# Tuning a nanobody against a DUF2188 protein

The target is a DUF2188 domain-containing protein from Gammaproteobacteria: MGFDQKGFLVFRVKQGNAGKWNVMEAGIEKPLASFDTQKDAIEYAHDLGSTKNGSKLEIFNERGVQIAEVDTTSSPRRE

The starting binder is a 119-residue nanobody: QVQLQESGGGLVQSGGSLRLSCAASRNLSNVHVMGWYRQAPGNQRELVASIFHSGNTRYVDSVKGRFTISRDIAENTVYLQMNSLNPEDTAVYYCKGLFSEGDGIEQYWGKGTQVTVSS

Structure prediction before any mutation:
């Protein structure tokens, strides 16, 4: 599933086919949503993650390089 | 590169109100999201409210209807209006911003402001 080492749910903003920006859940190939701009994808992903206990958002540039990791948790998961 | 400075914290009686301000040292036009977080002693920091570049807002359930996040882009400032405060709202409140920086994205935290709600 889309959790990291500490059980955080991981969302990703990555550019996909045709230059669209996809919001992804880690471990799931089908995008949750697609947007024309990275900025709109980031807003959607951050908002989505903020509804979850223990979530983070990984953001990638047009070259597929991770350029940010953001804690989007509304309430941190217990360790 | 970005400094966030919170103000407006203090001691207030239960049922009271406070308004927090977060002044940013840089133009908010480059922001993806600004948020308020809080941390009570012995707890991890938790999200309270967010405002996105679009102007859309998000609140955690425990503050919905009592807290309002807003912004003044001309003043590079984000606000948290806190009404109907109760002792469980006691915490250090932090401002956080996610900004575009060249080809990258950086997140910044303020130093925090103490809010104490007495019974």
């Amino acid at each position: 599933m889309g959790f990291d080492q500490k059980g955080f749910l991981v969302f990703r903003v990555k550019q996909g086919n045709a230059g669209k920006w996809n919001v992804m859940e880690a471990g799931i190939e089908k995008p949750l949503a697609s947007f024309d701009t990275q900025k709109d994808a980031i807003e959607y992903a951050h908002d989505l993650g903020s509804t979850k206990n223990g979530s983070k958002l990984e953001i990638f540039n047009e070259r597929g390089v991770q350029i940010a990791e953001v804690d989007t948790t509304s309430s941190p998961r217990r360790e | 590169q970005v400094q966030l400075q919170e103000s407006g914290g203090g001691l207030v009686q239960s049922g009271g109100s406070l308004r927090l301000s977060c002044a940013a040292s840089r133009n908010l036009s480059n922001v993806h999201v600004m948020g308020w977080y809080r941390q009570a002693p012995g707890n991890q920091r938790e999200l309270v409210a967010s405002i996105f570049h679009s102007g859309n807002t998000r609140y955690v359930d425990s503050v919905k209807g009592r807290f309002t996040i807003s912004r003044d882009i001309a003043e590079n400032t984000v606000y948290l209006q806190m009404n109907s405060l109760n002792p469980e709202d006691t915490a250090v409140y932090y401002c956080k911003g996610l900004f575009s920086e060249g080809d990258g994205i950086e997140q910044y935290w303020g130093k925090g402001t103490q809010v104490t709600v007495s019974s």

The site on the target includes a helix that displays acidic D40, E43 and D47 alongside K39, I42 and H46. Strands add a hydrophobic patch of I59, I67, A68 and V70, and a loop carries S74 and P76. Residues are numbered sequentially along each chain, not by an antibody scheme.

Every structure and binding outcome here is predicted by computation, and none is measured. Each step modifies the current lead, meaning the best design so far.

## Step 1: S50A, F52L, N56D and D103E

In the binder's CDR2, F52 rests against target E43, H46 and D47, N56 hydrogen-bonds to E43, and S50 has no stable contact. In CDR3, D103 grazes target I67. Would S50A, F52L, N56D and D103E together hurt binding?

Result: Yes, they are predicted to hurt badly.

The variant cannot be placed reliably on the target. Losing an aromatic ring and putting an acid beside E43 are both plausible causes, but their effects cannot be separated.

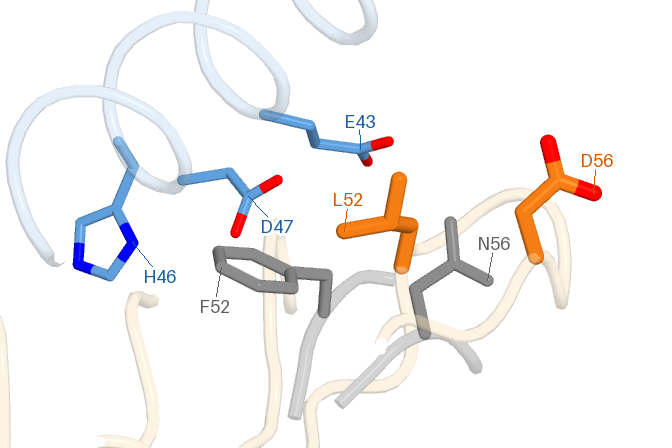
F52L and N56D near target E43, H46 and D47, with old side chains in gray, new ones in orange and target residues in blue. In every panel, a dashed line is a polar contact in that particular model; a bond that most other predictions lack is treated as absent in the text.

## Step 2: F52R

F52R replaces the binder ring lying across target E43, H46 and D47 with a flexible, positive side chain. Is binding preserved?

Result: No, predicted binding is reduced.

R52 forms a salt bridge with D47 and still touches E43, but leaves H46. Binder H32 and I105 gain contacts, while framework Q44 and L47 let go of the target's loop. Covering H46 may matter more here than matching a charge.

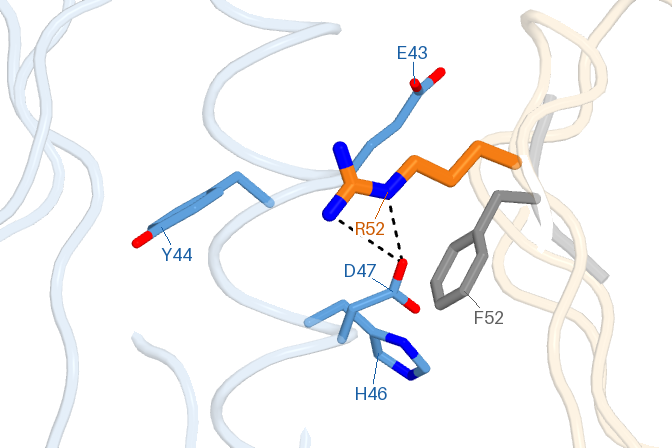
F52R beside target E43, Y44, H46 and D47.

## Step 3: V31Q, F52R, R58V and I105R

Binder V31 brushes target K39, F52 covers the helix, R58 pairs with target D47, and I105 nestles against target I59, I67 and A68. Can V31Q, F52R, R58V and I105R be regarded as beneficial?

Result: No, the set is predicted to be highly detrimental.

No dependable complex emerges. F52R is already unfavorable alone, and removing a salt bridge while pushing a charge into the hydrophobic patch probably adds to the cost.

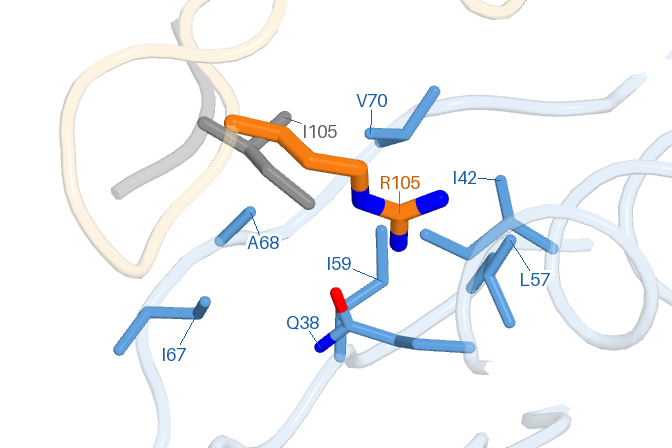
I105R, overlaid on the earlier design's pose, near target I42, I59, I67, A68 and V70.

## Step 4: G104Y

G104, in the binder's CDR3, has no side chain and only skims target I67. Is binding enhanced by G104Y?

Result: Yes, predicted binding is enhanced, and this variant becomes the current lead.

Y104 now leans against I67. A reasonable first reading is that the ring covers hydrophobic surface that glycine cannot reach.

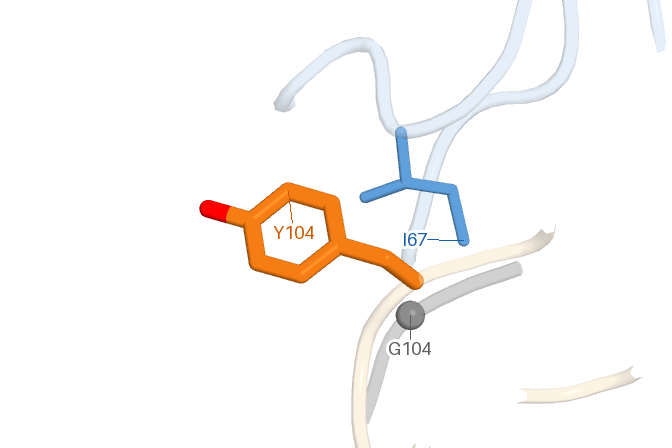
G104Y next to target I67.

## Step 5: R58Y

R58, in the binder's CDR2, makes a salt bridge with target D47. Does the R58Y variant bind more tightly or more loosely than the current lead?

Result: More loosely, according to the prediction.

Y58 lies against target S50 and T51 and hydrogen-bonds to the backbone of that serine. The salt bridge disappears, as do hydrogen bonds from binder S29, Q44 and H53. The new contacts apparently do not repay these losses.

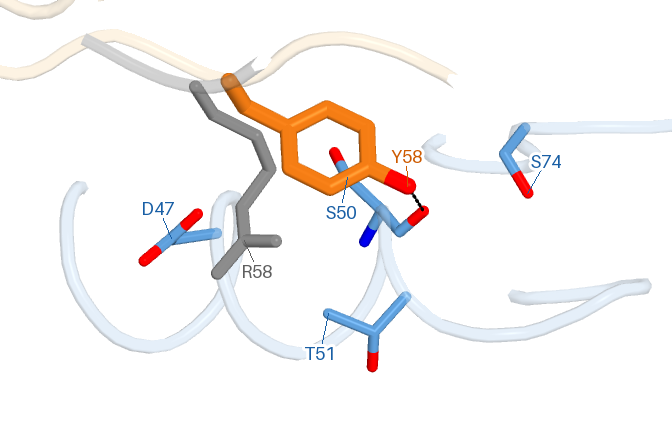
R58Y among target D47, S50, T51 and S74.

## Step 6: V33L, R58Y, D103N and I105V

Binder V33 touches target H46, while R58 and D103 form salt bridges with target D47 and R63, respectively. Binder I105 sits on the hydrophobic patch, its backbone hydrogen-bonded to that of target I67. Following V33L, R58Y, D103N and I105V, how does the binder compare with the current lead?

Result: It is predicted to bind far worse.

Its position on the target becomes uncertain. Giving up the charge pairs while resizing hydrophobic contacts may be too much at once, though only R58Y has been tested alone.

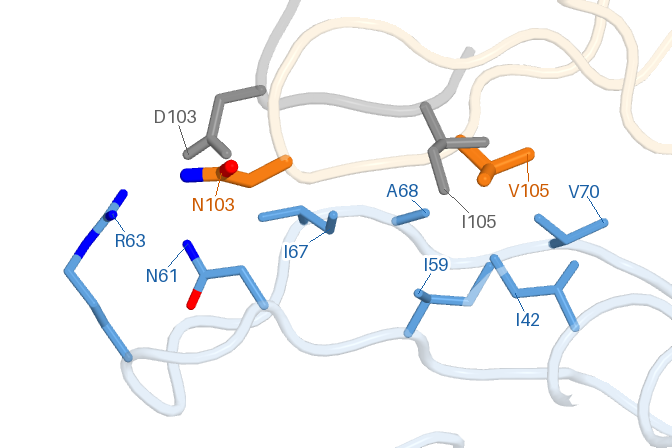
I105V and D103N, overlaid on the earlier design's pose, near target I59, R63, I67 and A68.

## Step 7: I105F

I105F keeps this CDR3 position hydrophobic but enlarges the side chain that meets target I59, I67 and A68. Would it hurt how the binder sticks?

Result: Yes, it is predicted to hurt severely.

This change alone leaves no convincing bound arrangement. Hydrophobicity seems insufficient here: the patch probably fits branched isoleucine much better than a broad, rigid ring.

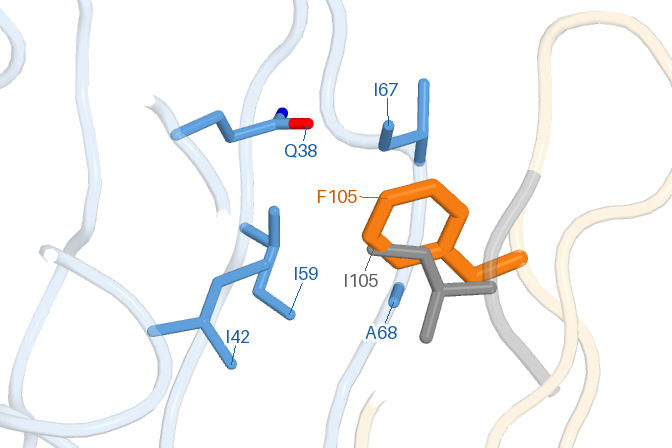
I105F with target Q38, I42, I59, I67 and A68.

## Step 8: Y104N

Y104N trades the binder ring resting on target I67 for a smaller, polar amide. Is binding preserved?

Result: Yes, it is essentially preserved in the prediction. The current lead keeps Y104.

N104 scarcely reaches I67, and binder S29 and Q44 lose hydrogen bonds. The lack of a penalty suggests that the ring's packing matters less than step 4 implies.

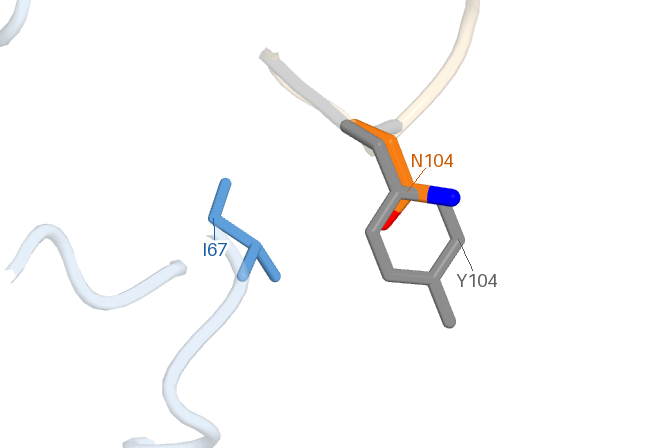
Y104N next to target I67.

## Step 9: V33S

V33, in the binder's CDR1, presses a small nonpolar side chain against target H46. Can V33S be counted as beneficial?

Result: No, it is computed to be detrimental.

S33 hydrogen-bonds to H46, and binder Q107 gains a bond to the backbone of target D71, but binder S29, Q44 and L47 lose hydrogen bonds. Valine's packing seems to serve this spot better than serine's polar contact.

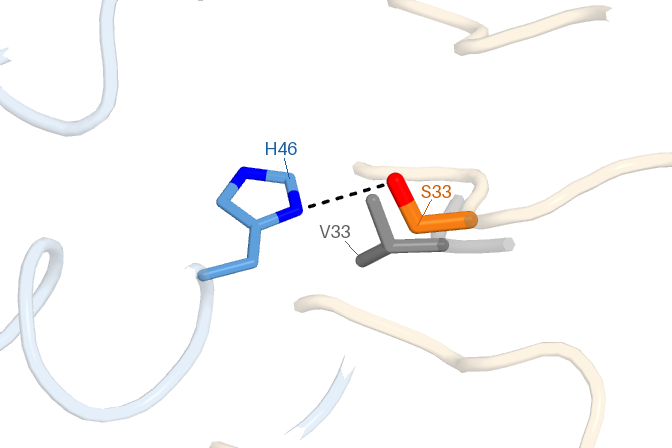
V33S facing target H46.

## Step 10: L98R

L98, in the binder's CDR3, sits against target V70. Is binding enhanced by L98R?

Result: No, predicted binding is greatly diminished.

There is no trustworthy complex from which to read new contacts. The likely problem is that a long, charged side chain would have to shed water to occupy a largely nonpolar space.

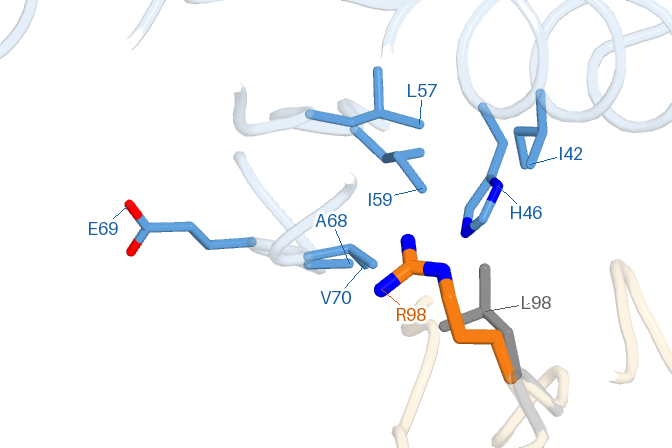
L98R, overlaid on the earlier design's pose, near target I42, H46, I59 and V70.

## Step 11: F52Y

F52Y adds a hydroxyl to the CDR2 ring that covers target E43, H46 and D47. Does this variant bind more tightly or more loosely than the current lead?

Result: More tightly, as modelled. F52Y joins G104Y in the current lead.

Y52 retains the packing and adds hydrogen bonds to H46 and the backbone of D47. Binder Q107 also bonds to the backbone of target E69. Tyrosine probably helps because, unlike arginine, it adds polar contacts without surrendering the ring.

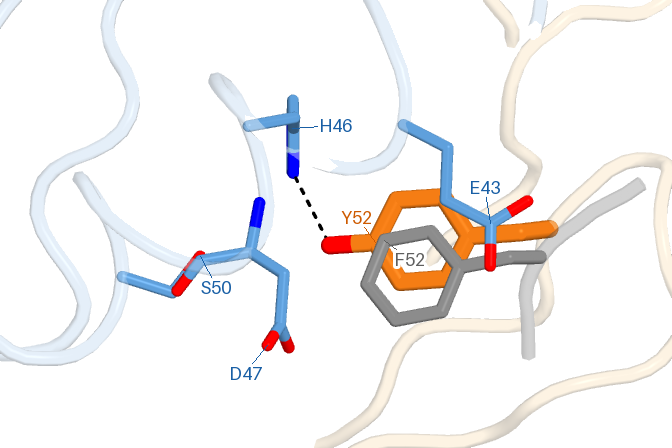
F52Y against target E43, H46, D47 and S50.

## Step 12: S54K

S54, in the binder's CDR2, hydrogen-bonds to target E43. Following S54K, how does the binder compare with the current lead?

Result: It is expected to bind worse.

K54 exchanges that bond for a salt bridge with target D40. Binder R58 gains contact with target T51, but framework Q44 and L47 lose their hold on the target's loop. As in step 2, a long positive side chain may reach an acid at the price of shifting the binder.

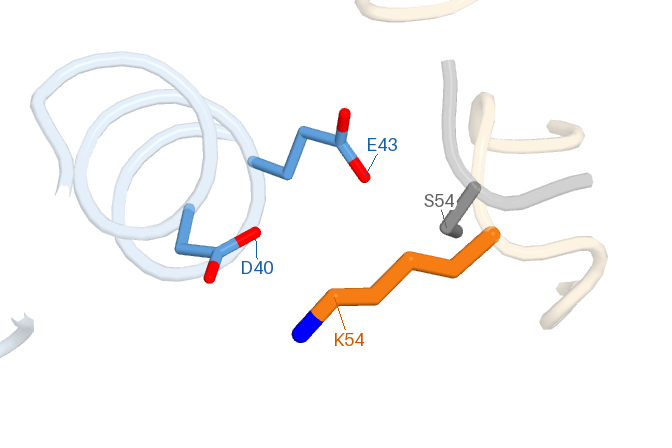
S54K near target D40 and E43.

## Step 13: N56R

Binder N56, also in CDR2, makes its own hydrogen bond to target E43. Would N56R hurt binding?

Result: No, the prediction shows no real effect, and the current lead keeps N56.

R56 only brushes E43 and forms no salt bridge. The asparagine's bond appears dispensable, and a nearby opposite charge brings no automatic gain.

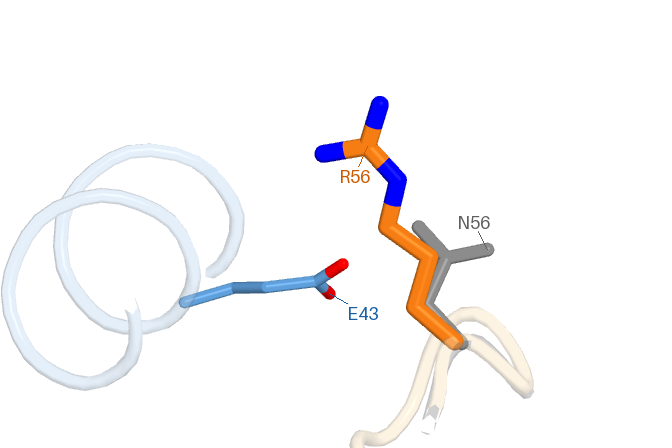
N56R near target E43.

## Step 14: V33N, S50T, L98F and Q107L

Binder V33 rests on target H46, which binder S50 just grazes. In CDR3, L98 and Q107 both touch target V70, and Q107 bonds to the backbone of target E69. Is binding preserved with V33N, S50T, L98F and Q107L?

Result: No, predicted binding falls sharply.

No credible docking is found. A polar residue at 33 echoes step 9, and a ring at 98 could crowd the patch, but the blame cannot be assigned to any one change.

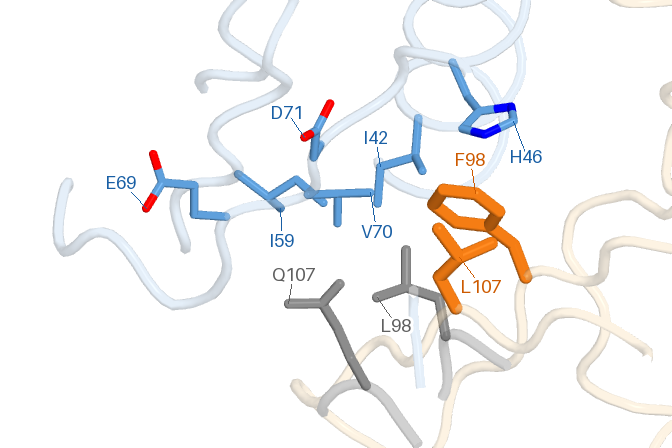
L98F and Q107L near target I42, H46, I59, E69, V70 and D71.

## Step 15: Y104G

Y104G removes the binder ring from target I67 and restores the starting glycine, now with Y52 present. Can it be regarded as beneficial?

Result: No, it is predicted to be inconsequential. Y104 stays in the current lead.

G104 again makes only glancing contact with I67. The contacts do not explain why adding tyrosine helps in step 4 while removing it costs so little here.

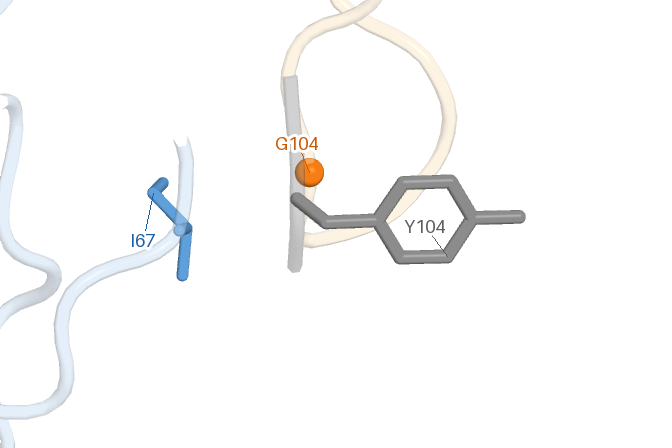
Y104G next to target I67.

## Step 16: V33Y, Y52L, I105L and Q107R

Binder V33 and Y52 meet the helix around target H46, with Y52 contributing hydrogen bonds as well as packing. Binder I105 occupies the hydrophobic patch, and Q107 contacts target E69 and V70. Is binding enhanced by V33Y, Y52L, I105L and Q107R?

Result: No, computed binding is much diminished.

The variant has no well-defined placement. Leucine cannot supply the ring or hydroxyl of Y52 and differs in shape from I105, so the helix and strand contacts may suffer together.

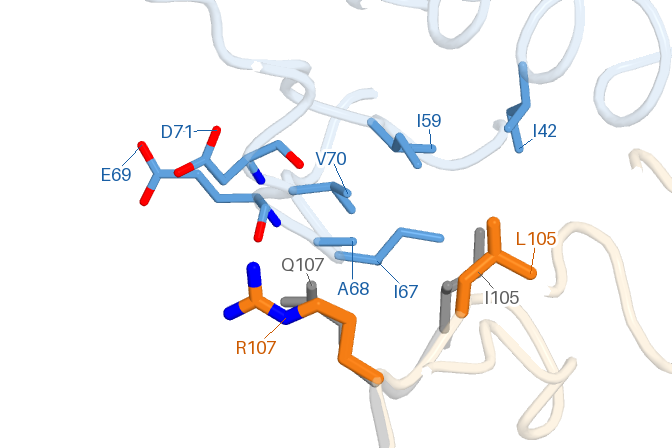
I105L and Q107R, overlaid on the earlier design's pose, near target I59, I67, A68, E69, V70 and D71.

## Step 17: N30D

N30, in the binder's CDR1, lightly touches target K39, and N30D gives it a negative charge. Does the variant bind more tightly or more loosely?

Result: Neither; it is predicted to bind about as well, and the current lead keeps N30.

D30 remains in marginal contact with K39, without a salt bridge. The position is probably too peripheral for the charge to matter.

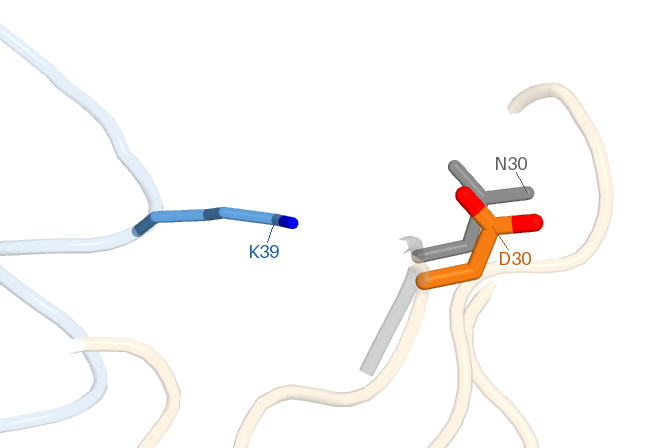
N30D near target K39.

## Step 18: N56R, S100E, E101D and Q107D

Binder N56 hydrogen-bonds to target E43. In CDR3, S100 and E101 have no lasting contacts, while Q107 touches target V70 and bonds to the backbone of target E69. Following N56R, S100E, E101D and Q107D, how does the binder compare with the current lead?

Result: It is predicted to bind better, and all four changes are carried forward.

R56 now forms salt bridges with target E43 and D47 and lies against D47. Binder E100 skims target Q38, D101 stays unengaged, and D107 only grazes target V70 and D71. The salt bridges are a tempting explanation, but N56R alone is neutral in step 13, so the credit belongs to the combination.

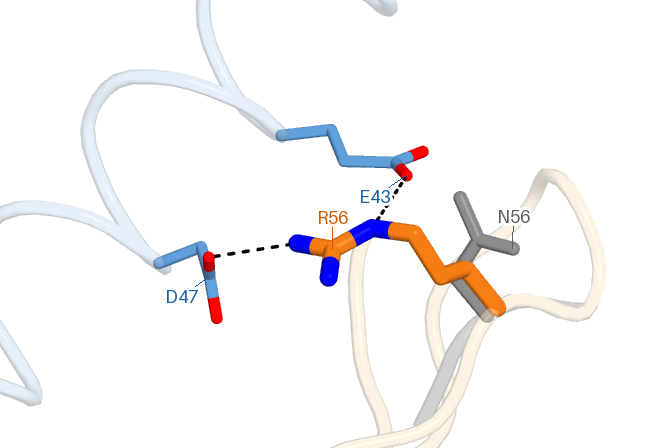
N56R with target E43 and D47.

## The final design

The best design carries F52Y, N56R, S100E, E101D, G104Y and Q107D. It is predicted to bind far better than the start, with a confidently modelled interface.

Its sequence is: QVQLQESGGGLVQSGGSLRLSCAASRNLSNVHVMGWYRQAPGNQRELVASIYHSGRTRYVDSVKGRFTISRDIAENTVYLQMNSLNPEDTAVYYCKGLFEDGDYIEDYWGKGTQVTVSS

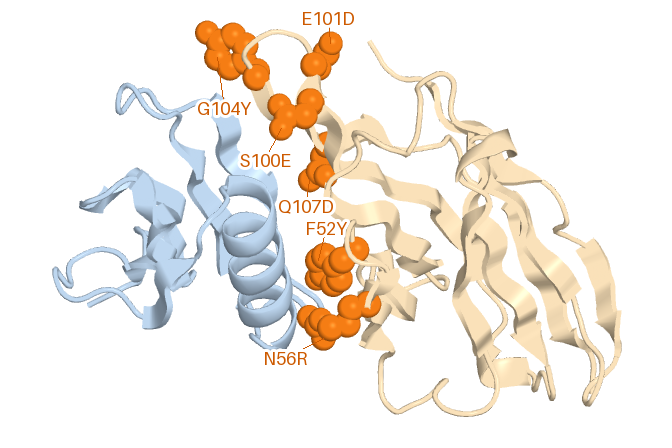
The final complex, with the target in pale blue, the binder in pale orange and side chains that differ from the start as orange spheres.

## What this target wants from a binder

Along the target's helix, the predictions favor a tyrosine at binder position 52 and a small hydrophobic valine at 33, both against H46. Binder H32 covers target K39 and I42. The target's acids are met by hydrogen bonds from H53 and S54 and a salt bridge from R58. Arginine at 56 joins them when accompanied by the CDR3 changes of step 18.

On the target's strands, the predictions favor the aliphatic shapes of binder L98 and I105, where L98R and I105F are each very costly. Binder K96 bonds to the backbone of target D71, and framework Q44 and L47 hold the target's loop. Binder positions 30 and 104 are more forgiving, and the evidence for tyrosine at 104 is mixed.

The predictions argue against putting charge or extra bulk into the hydrophobic patch, making position 33 polar, or giving up the ring at 52 or the charge at 58. They also discourage adding positive residues simply because the helix is acidic: at 52 and 54, a new salt bridge comes with lost framework contacts and weaker predicted binding.